User: The target is the DUF7435 domain-containing protein, and the binder is a nanobody.
Target sequence: MSGEWFETEYGAMHHSDNWQLVAKTNGSYDLYQFERGDNPFWFKILNTDLETAKVYVEFVEREDVDA
Starting nanobody sequence: QVQLQESGGGLVQAGGSLRLSCAASGNILRFNIMGWYRQAPGKERELVASISRRGRTFYADSVKGRFTISRDNAKNTVYLQMNSLKPEDTAVYYCAAQRMRGPYYGGGGYDTRYYWGQGTQVTVSS

Backbone model:
Amino acid sequence: MSGEWFETEYGAMHHSDNWQLVAKTNGSYDLYQFERGDNPFWFKILNTDLETAKVYVEFVEREDVDA
Amino acid sequence: QVQLQESGGGLVQAGGSLRLSCAASGNILRFNIMGWYRQAPGKERELVASISRRGRTFYADSVKGRFTISRDNAKNTVYLQMNSLKPEDTAVYYCAAQRMRGPYYGGGGYDTRYYWGQGTQVTVSS
């Protein structure tokens, strides 16, 4: 369930509210992670295709399970 | 107070190799993800490669097969071996680490910020 994505007007949002995908006109996506520091902001990871972006999110999220 | 110190940058001819090092203050296993980003003049910073605490790796498509990320836990150091360098690899390379502590699907950690080194210049001449 926590791996689910919801469509937004401009792309998708991860249900955790920690990740956002912004669709680009050429069909690629900018992947953002929400950085929770003193001044929270959306931090851009990379521009890539949709599947690669979701793979990276799972790559990161799986490391937090055992922490 | 996380400190990351990059080294190993420099000028190299196309086709050459460089190895970047990122030495961390303290135990790197406190970071779930460490990696390398780069920023070329006039371009946005982009992810190059990441390594997880468990040793899994991720590479941007532009560097797959040419770059290898690795680490030495005893030395608290992460490496980027860059082979078959091209002029388009010219950029400032930044070491980054994220100390994310929470449930598997995020949301639980108290510190999700990225910690950055000062960067090291890599210049690939043709």
The structures are modelled, and every effect on binding discussed here is a computed estimate for the interface, not a lab measurement. Round one is I51T + S52I + Y105L, judged against the parent, meaning the best design so far. In CDR2, I51 only grazes the target's F59, while S52 rests on F59 and E63 and hydrogen-bonds to E63. Y105, in CDR3, has no steady contact. Does this triple reduce the binder's affinity for the target?

Expert: Yes, predicted affinity drops by a large margin, so the parent stays. The model no longer settles on a reliable placement for the binder, so there are no new contacts to read. One likely factor is that isoleucine at 52 can't replace serine's polar link to E63, but the three mutations can't be separated.

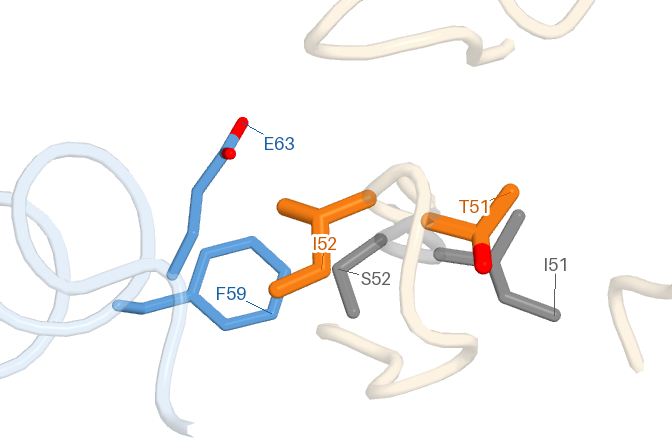
I51T and S52I near the target's F59 and E63, with the old side chains in gray, the new ones in orange and the target in blue. Here and below, any dashes link polar atoms that lie close in one sampled model; only those that persist from model to model count as bonds in the text.

User: Next is P103G, alone. P103 sits in CDR3 and has no steady contact with the target. Is it something I'd regret ordering, binding-wise?

Expert: No, binding is predicted to improve, and P103G joins the parent. G103 merely comes near the target's E61, so the contacts don't explain the gain. Glycine is more flexible than proline, which may help the loop settle, but that is an inference.

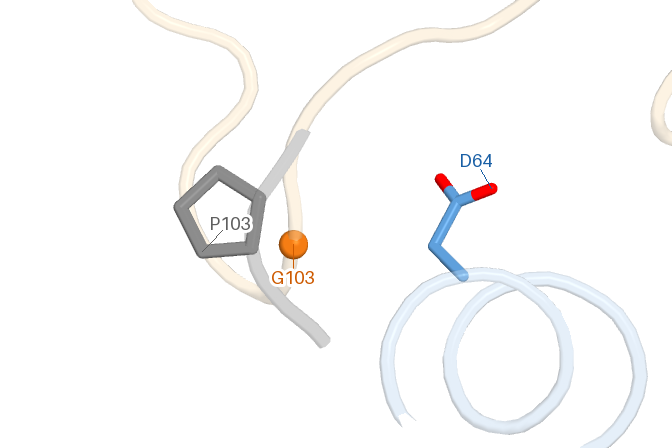
P103G in CDR3, with the target's D64 nearby.

User: From that new parent, take N32T + Y110E. N32, in CDR1, packs against the target's E63, and Y110, in CDR3, is just within reach of R36. Assess whether the pair damages binding to the target.

Expert: It does; predicted binding suffers, and the parent is kept. T32 still packs against E63 and even gains a hydrogen bond to D64, while E110 stays at the edge of R36. Elsewhere, the binder's T112 loses its hydrogen bond to the backbone of F34. That is a small change, and it doesn't clearly account for the result.

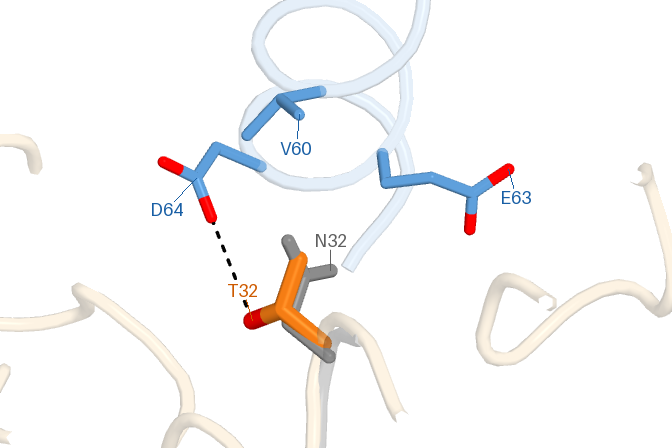
N32T beside the target's V60, E63 and D64.

User: Now T57A + Y110L. T57, in CDR2, lightly touches the target's F59, and Y110 is still at the edge of R36. Would this variant be preferred over the parent for engaging the target?

Expert: No, the parent is predicted to bind better and is retained. A57 and L110 keep the same slight contacts. The binder's R101 gains a salt bridge with D64, but R56 no longer packs on F59. The contacts point both ways, so the cause stays open.

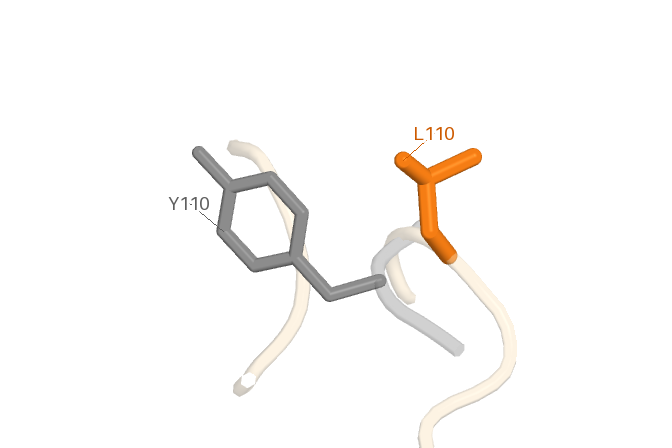
Y110L in CDR3, with no target residue close enough to be drawn.

User: Three CDR3 mutations together: Q98M + M100K + T112W. Q98 hydrogen-bonds to the target's Q33, M100 skims V60 and E61, and T112 hydrogen-bonds to the backbone of F34 and R36. Does this reduce the binder's affinity?

Expert: No, predicted affinity increases, and all three are carried forward. M98 packs on V60. K100 forms a salt bridge with D64 and lies against V65. W112 covers N18, Q33, V60 and E61, and hydrogen-bonds to E61. A likely reason is the combination of greater nonpolar contact and a positive charge facing an acidic residue, though no single mutation can claim the credit.

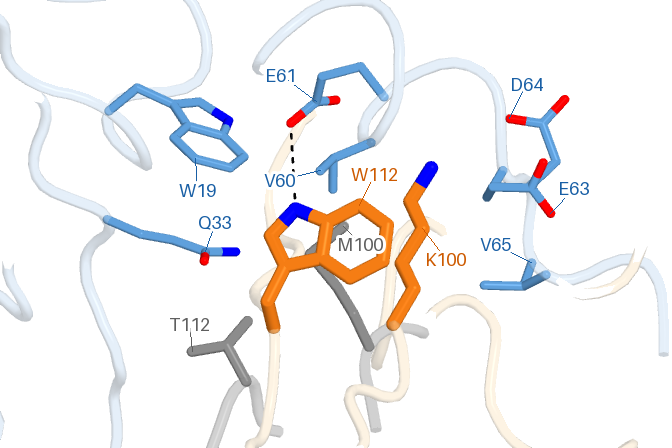
M100K and T112W among the target's W19, Q33, V60, E61, E63, D64 and V65.

User: From this parent, F58V alone. F58, in CDR2, packs against the target's T52, Y56 and F59. Is it something I'd regret ordering, binding-wise?

Expert: Probably; binding is predicted to get much worse, so F58 stays. V58 reaches only F59. The framework contacts shift too: Y37 and R45 come off F43, and L47 loses its backbone pairing with I45. Valine is probably too small to fill the space that phenylalanine occupies.

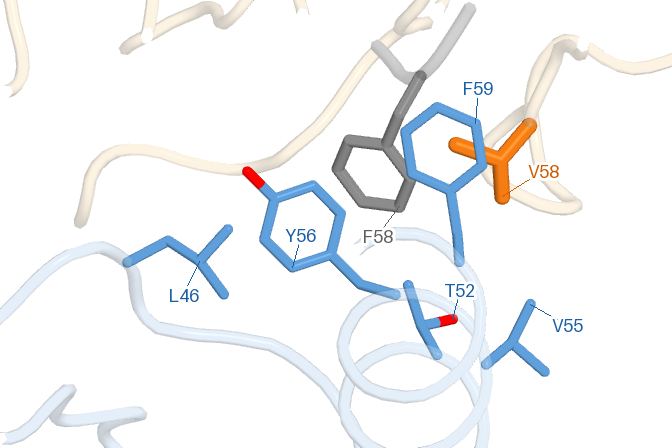
F58V facing the target's L46, T52, V55, Y56 and F59.

User: Then I33F + I51R + Y110D. I33, in CDR1, packs on the target's F59 and E63, and I51 grazes F59. Since W112 arrived, Y110 has packed on S16 and E61, with a hydrogen bond to E61 and another from its own backbone to N18. Assess whether the trio damages binding.

Expert: It does; predicted binding declines, and the parent stands. F33 adds contact with V60, and R51 changes little. D110 loses all of Y110's contacts and sits close to E61, another negative charge. That repulsion is a plausible cause, but the mutations were made together.

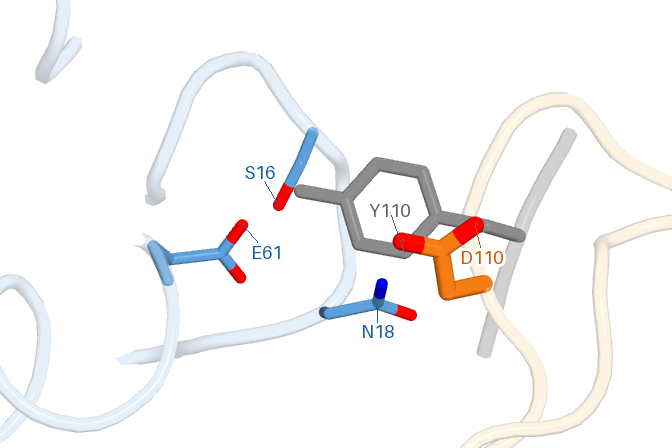
Y110D near the target's S16, N18 and E61.

User: N32R + R113Y next. N32 packs on the target's E63 and hydrogen-bonds to the backbone of E63 and D64. R113, in CDR3, barely reaches E35. Would this variant be preferred over the parent for engaging the target?

Expert: No; the two are predicted to bind about equally, so the parent is unchanged. R32 forms a salt bridge with E63 and a hydrogen bond to the backbone of E61, and Y113 packs on R36 and G37. Against that, R53 loses its salt bridge with D66 and Y110 its hydrogen bond to E61. Gains and losses may simply offset each other.

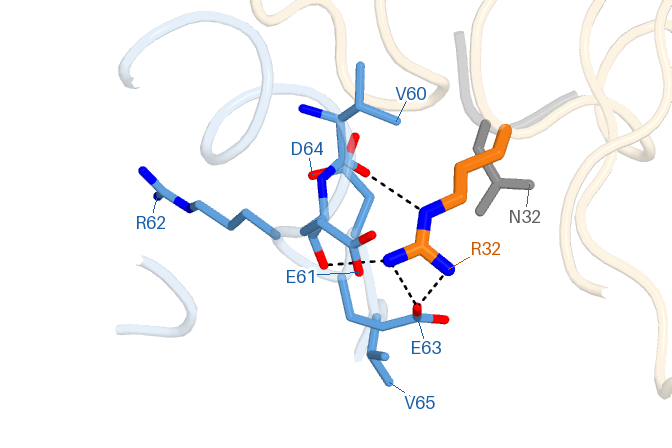
N32R among the target's V60, E61, R62, E63, D64 and V65.

User: What about R53S + K100N + Y114F? R53, in CDR2, has a salt bridge with the target's D66 and packs on A67. K100 has its salt bridge with D64 and its contact with V65. Y114, in CDR3, packs on Q33, E35 and F43, hydrogen-bonds to Q33, and makes a backbone hydrogen bond to E35. Does the trio reduce affinity?

Expert: Yes, predicted affinity falls sharply, and the parent remains. S53 hydrogen-bonds to E63, N100 keeps only V65, and F114 keeps everything except the Q33 hydrogen bond. Two positive charges facing acidic residues are gone, a likely part of the loss, but this trio can't show how the harm divides.

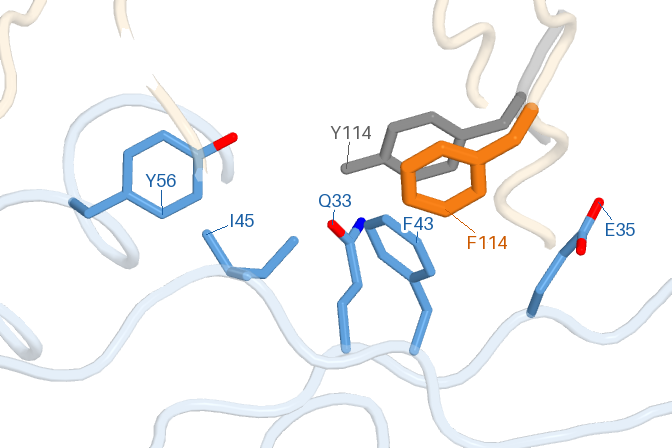
Y114F beside the target's Q33, E35, F43, I45 and Y56.

User: So try K100N by itself on the same parent, where K100 bridges to D64 and touches V65. Is it something I'd regret ordering, binding-wise?

Expert: Probably; binding is predicted to get worse, though less drastically than with the trio. The parent keeps K100. N100 still hydrogen-bonds to D64, but it is uncharged and leaves V65, and Y110 loses its contacts with E61. The lost positive charge is the likeliest reason.

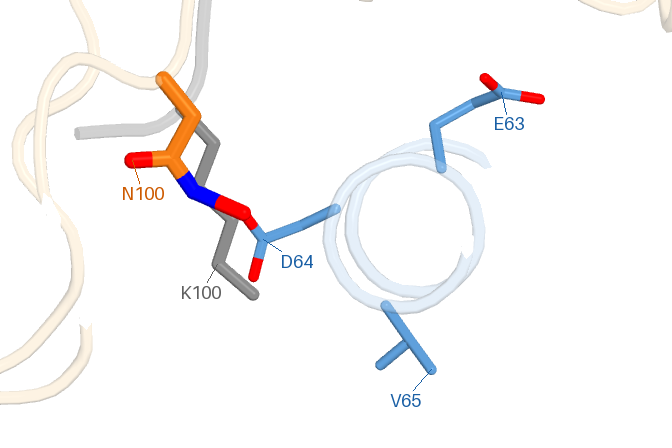
K100N near the target's E63, D64 and V65.

User: G102W, also alone. G102, in CDR3, just brushes the target's V65. Assess whether it damages binding.

Expert: It doesn't; predicted binding is stable, and the parent is left as it was. W102 now packs on V65, but the added nonpolar contact brings no visible benefit. Perhaps that spot is too peripheral to matter.

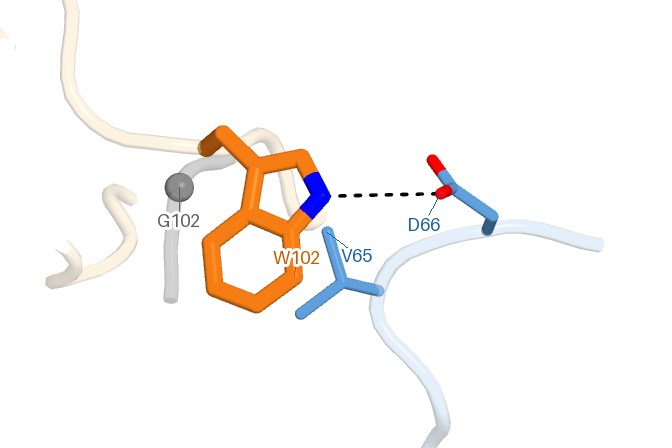
G102W next to the target's V65 and D66.

User: F58L + Y110T. F58 still packs on the target's T52, Y56 and F59. Y110 has its contacts with S16 and E61 and its backbone hydrogen bond to N18. Would this variant be preferred over the parent?

Expert: No, the parent is predicted to bind far better and is kept. L58 touches V55, Y56 and F59 but not T52, and T110 is left only near R36. As with F58V, Y37 and R45 leave F43 and L47 loses its pairing with I45. Loss of the aromatic ring at 58 probably contributes, alongside whatever T110 costs.

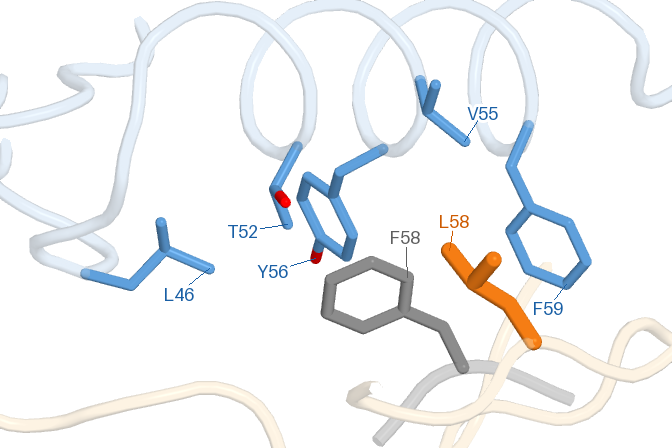
F58L facing the target's L46, T52, V55, Y56 and F59.

User: I33L + S52N + D111T. I33 packs on the target's F59 and E63, S52 does the same and hydrogen-bonds to E63, and D111, in CDR3, packs on R36. Does this reduce affinity?

Expert: No, predicted affinity seems steady, and the parent is unchanged. L33 and N52 keep F59 but let go of E63, while T111 still packs on R36. R56 also loses its contacts with F59 and E63. From those losses a drop might be expected, so the contacts don't explain the level result.

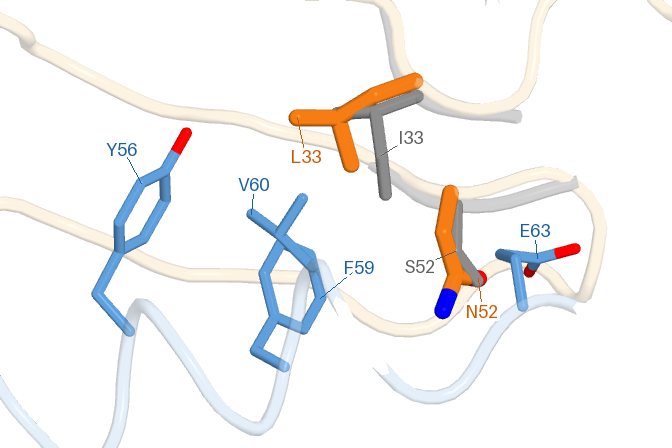
I33L and S52N near the target's Y56, F59, V60 and E63.

User: I51V + D111G. I51 lightly touches the target's F59, and D111 packs on R36. Is this pair something I'd regret ordering, binding-wise?

Expert: No, it is predicted to improve binding, and both mutations enter the parent. V51 touches F59 as lightly as before, and G111 only skims N18 and R36. Nearby, W112 gains a backbone pairing with R36 and R113 packs on G37, while R53 loses its salt bridge with D66. Glycine's flexibility may help the loop, but the pair can't be split.

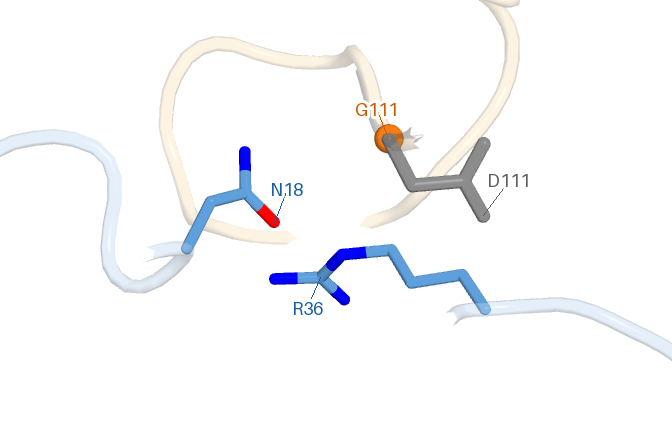
D111G near the target's N18 and R36.

User: On that parent, R30K + G102L + Y110F. R30, in CDR1, brushes the target's D66, and G102 brushes V65 and D66. Y110 packs on E61 and V65, hydrogen-bonds to E61, and holds N18 through its backbone. Assess whether the trio damages binding.

Expert: It does; binding is predicted to weaken, so the parent stays. K30 and L102 have no steady contact. F110 keeps V65 and the backbone link to N18 but loses E61, and K100 loses its salt bridge with E61. Phenylalanine lacks tyrosine's hydroxyl, which plausibly matters here, though three mutations share the result.

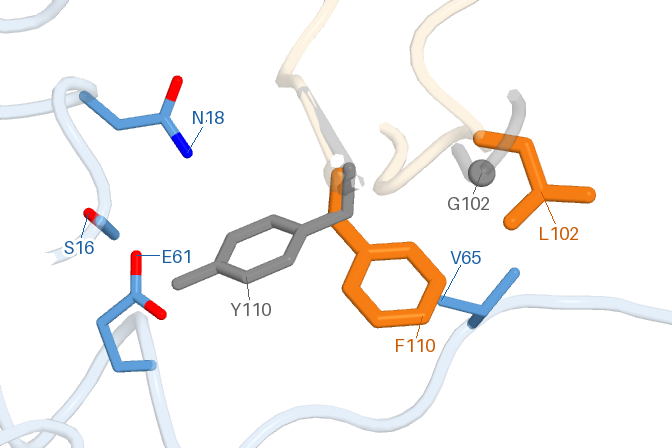
G102L and Y110F near the target's S16, N18, E61 and V65.

User: And F58L + Y104L? F58 packs on the target's T52, Y56 and F59, while Y104, in CDR3, packs on R36 and hydrogen-bonds to its backbone. Would this variant be preferred over the parent?

Expert: No, the parent is predicted to bind far better. L58 again swaps T52 for V55, and L104 has no steady contact. L47 leaves I45, and Y37 shifts from F43 to Y56. Leucine at 104 can't make tyrosine's polar contact, and 58 again lacks its ring; either could contribute.

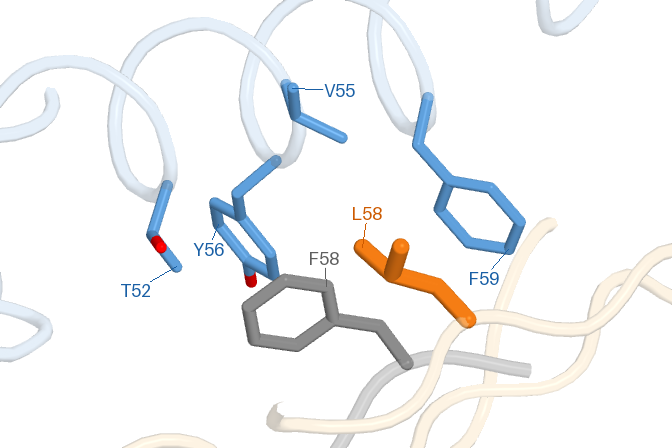
F58L beside the target's T52, V55, Y56 and F59.

User: Which design is the overall best, then?

Expert: The parent from the I51V + D111G round. It carries I51V, Q98M, M100K, P103G, D111G and T112W, and is predicted to bind far better than the starting nanobody.
Final sequence: QVQLQESGGGLVQAGGSLRLSCAASGNILRFNIMGWYRQAPGKERELVASVSRRGRTFYADSVKGRFTISRDNAKNTVYLQMNSLKPEDTAVYYCAAMRKRGGYYGGGGYGWRYYWGQGTQVTVSS

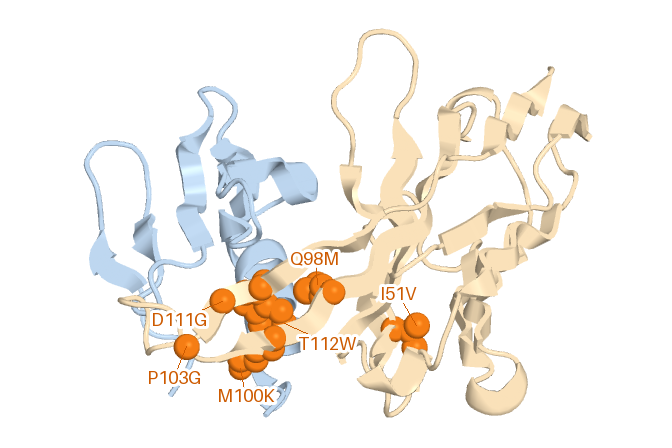
The whole final complex, with the target in pale blue, the binder in pale orange, and the side chains that differ from the start as orange spheres.

User: What does this target want from a binder?

Expert: The predictions favor a large aromatic at 58, set against the target's T52, Y56 and F59. Valine alone has a large predicted cost there, and both leucine variants, each with a partner mutation, also fare far worse in the predictions.

They also favor positive charge facing the target's acidic stretch, E61 to D66. K100 is the clearest case, since asparagine alone is predicted to weaken binding. N32R, by contrast, adds a salt bridge without a net predicted gain in its pair, so more charge isn't automatically better.

In CDR3, W112 offers broad contact with N18, Q33, V60 and E61, though it arrived with two other mutations. Keeping tyrosine at 110 looks wise: E, L, D, T and F all sit in losing variants, but never alone. Y114 and Y104 also combine packing with hydrogen bonds, and their replacements were tested only in losing combinations.

Glycine at 103 is predicted to help on its own; at 111 its predicted benefit comes only as part of a pair. What the predictions say to avoid is a smaller side chain at 58, the loss of K100's charge and, more tentatively, an acidic residue at 110 near E61. Filling position 102 is no priority: tryptophan adds contact there but no predicted gain.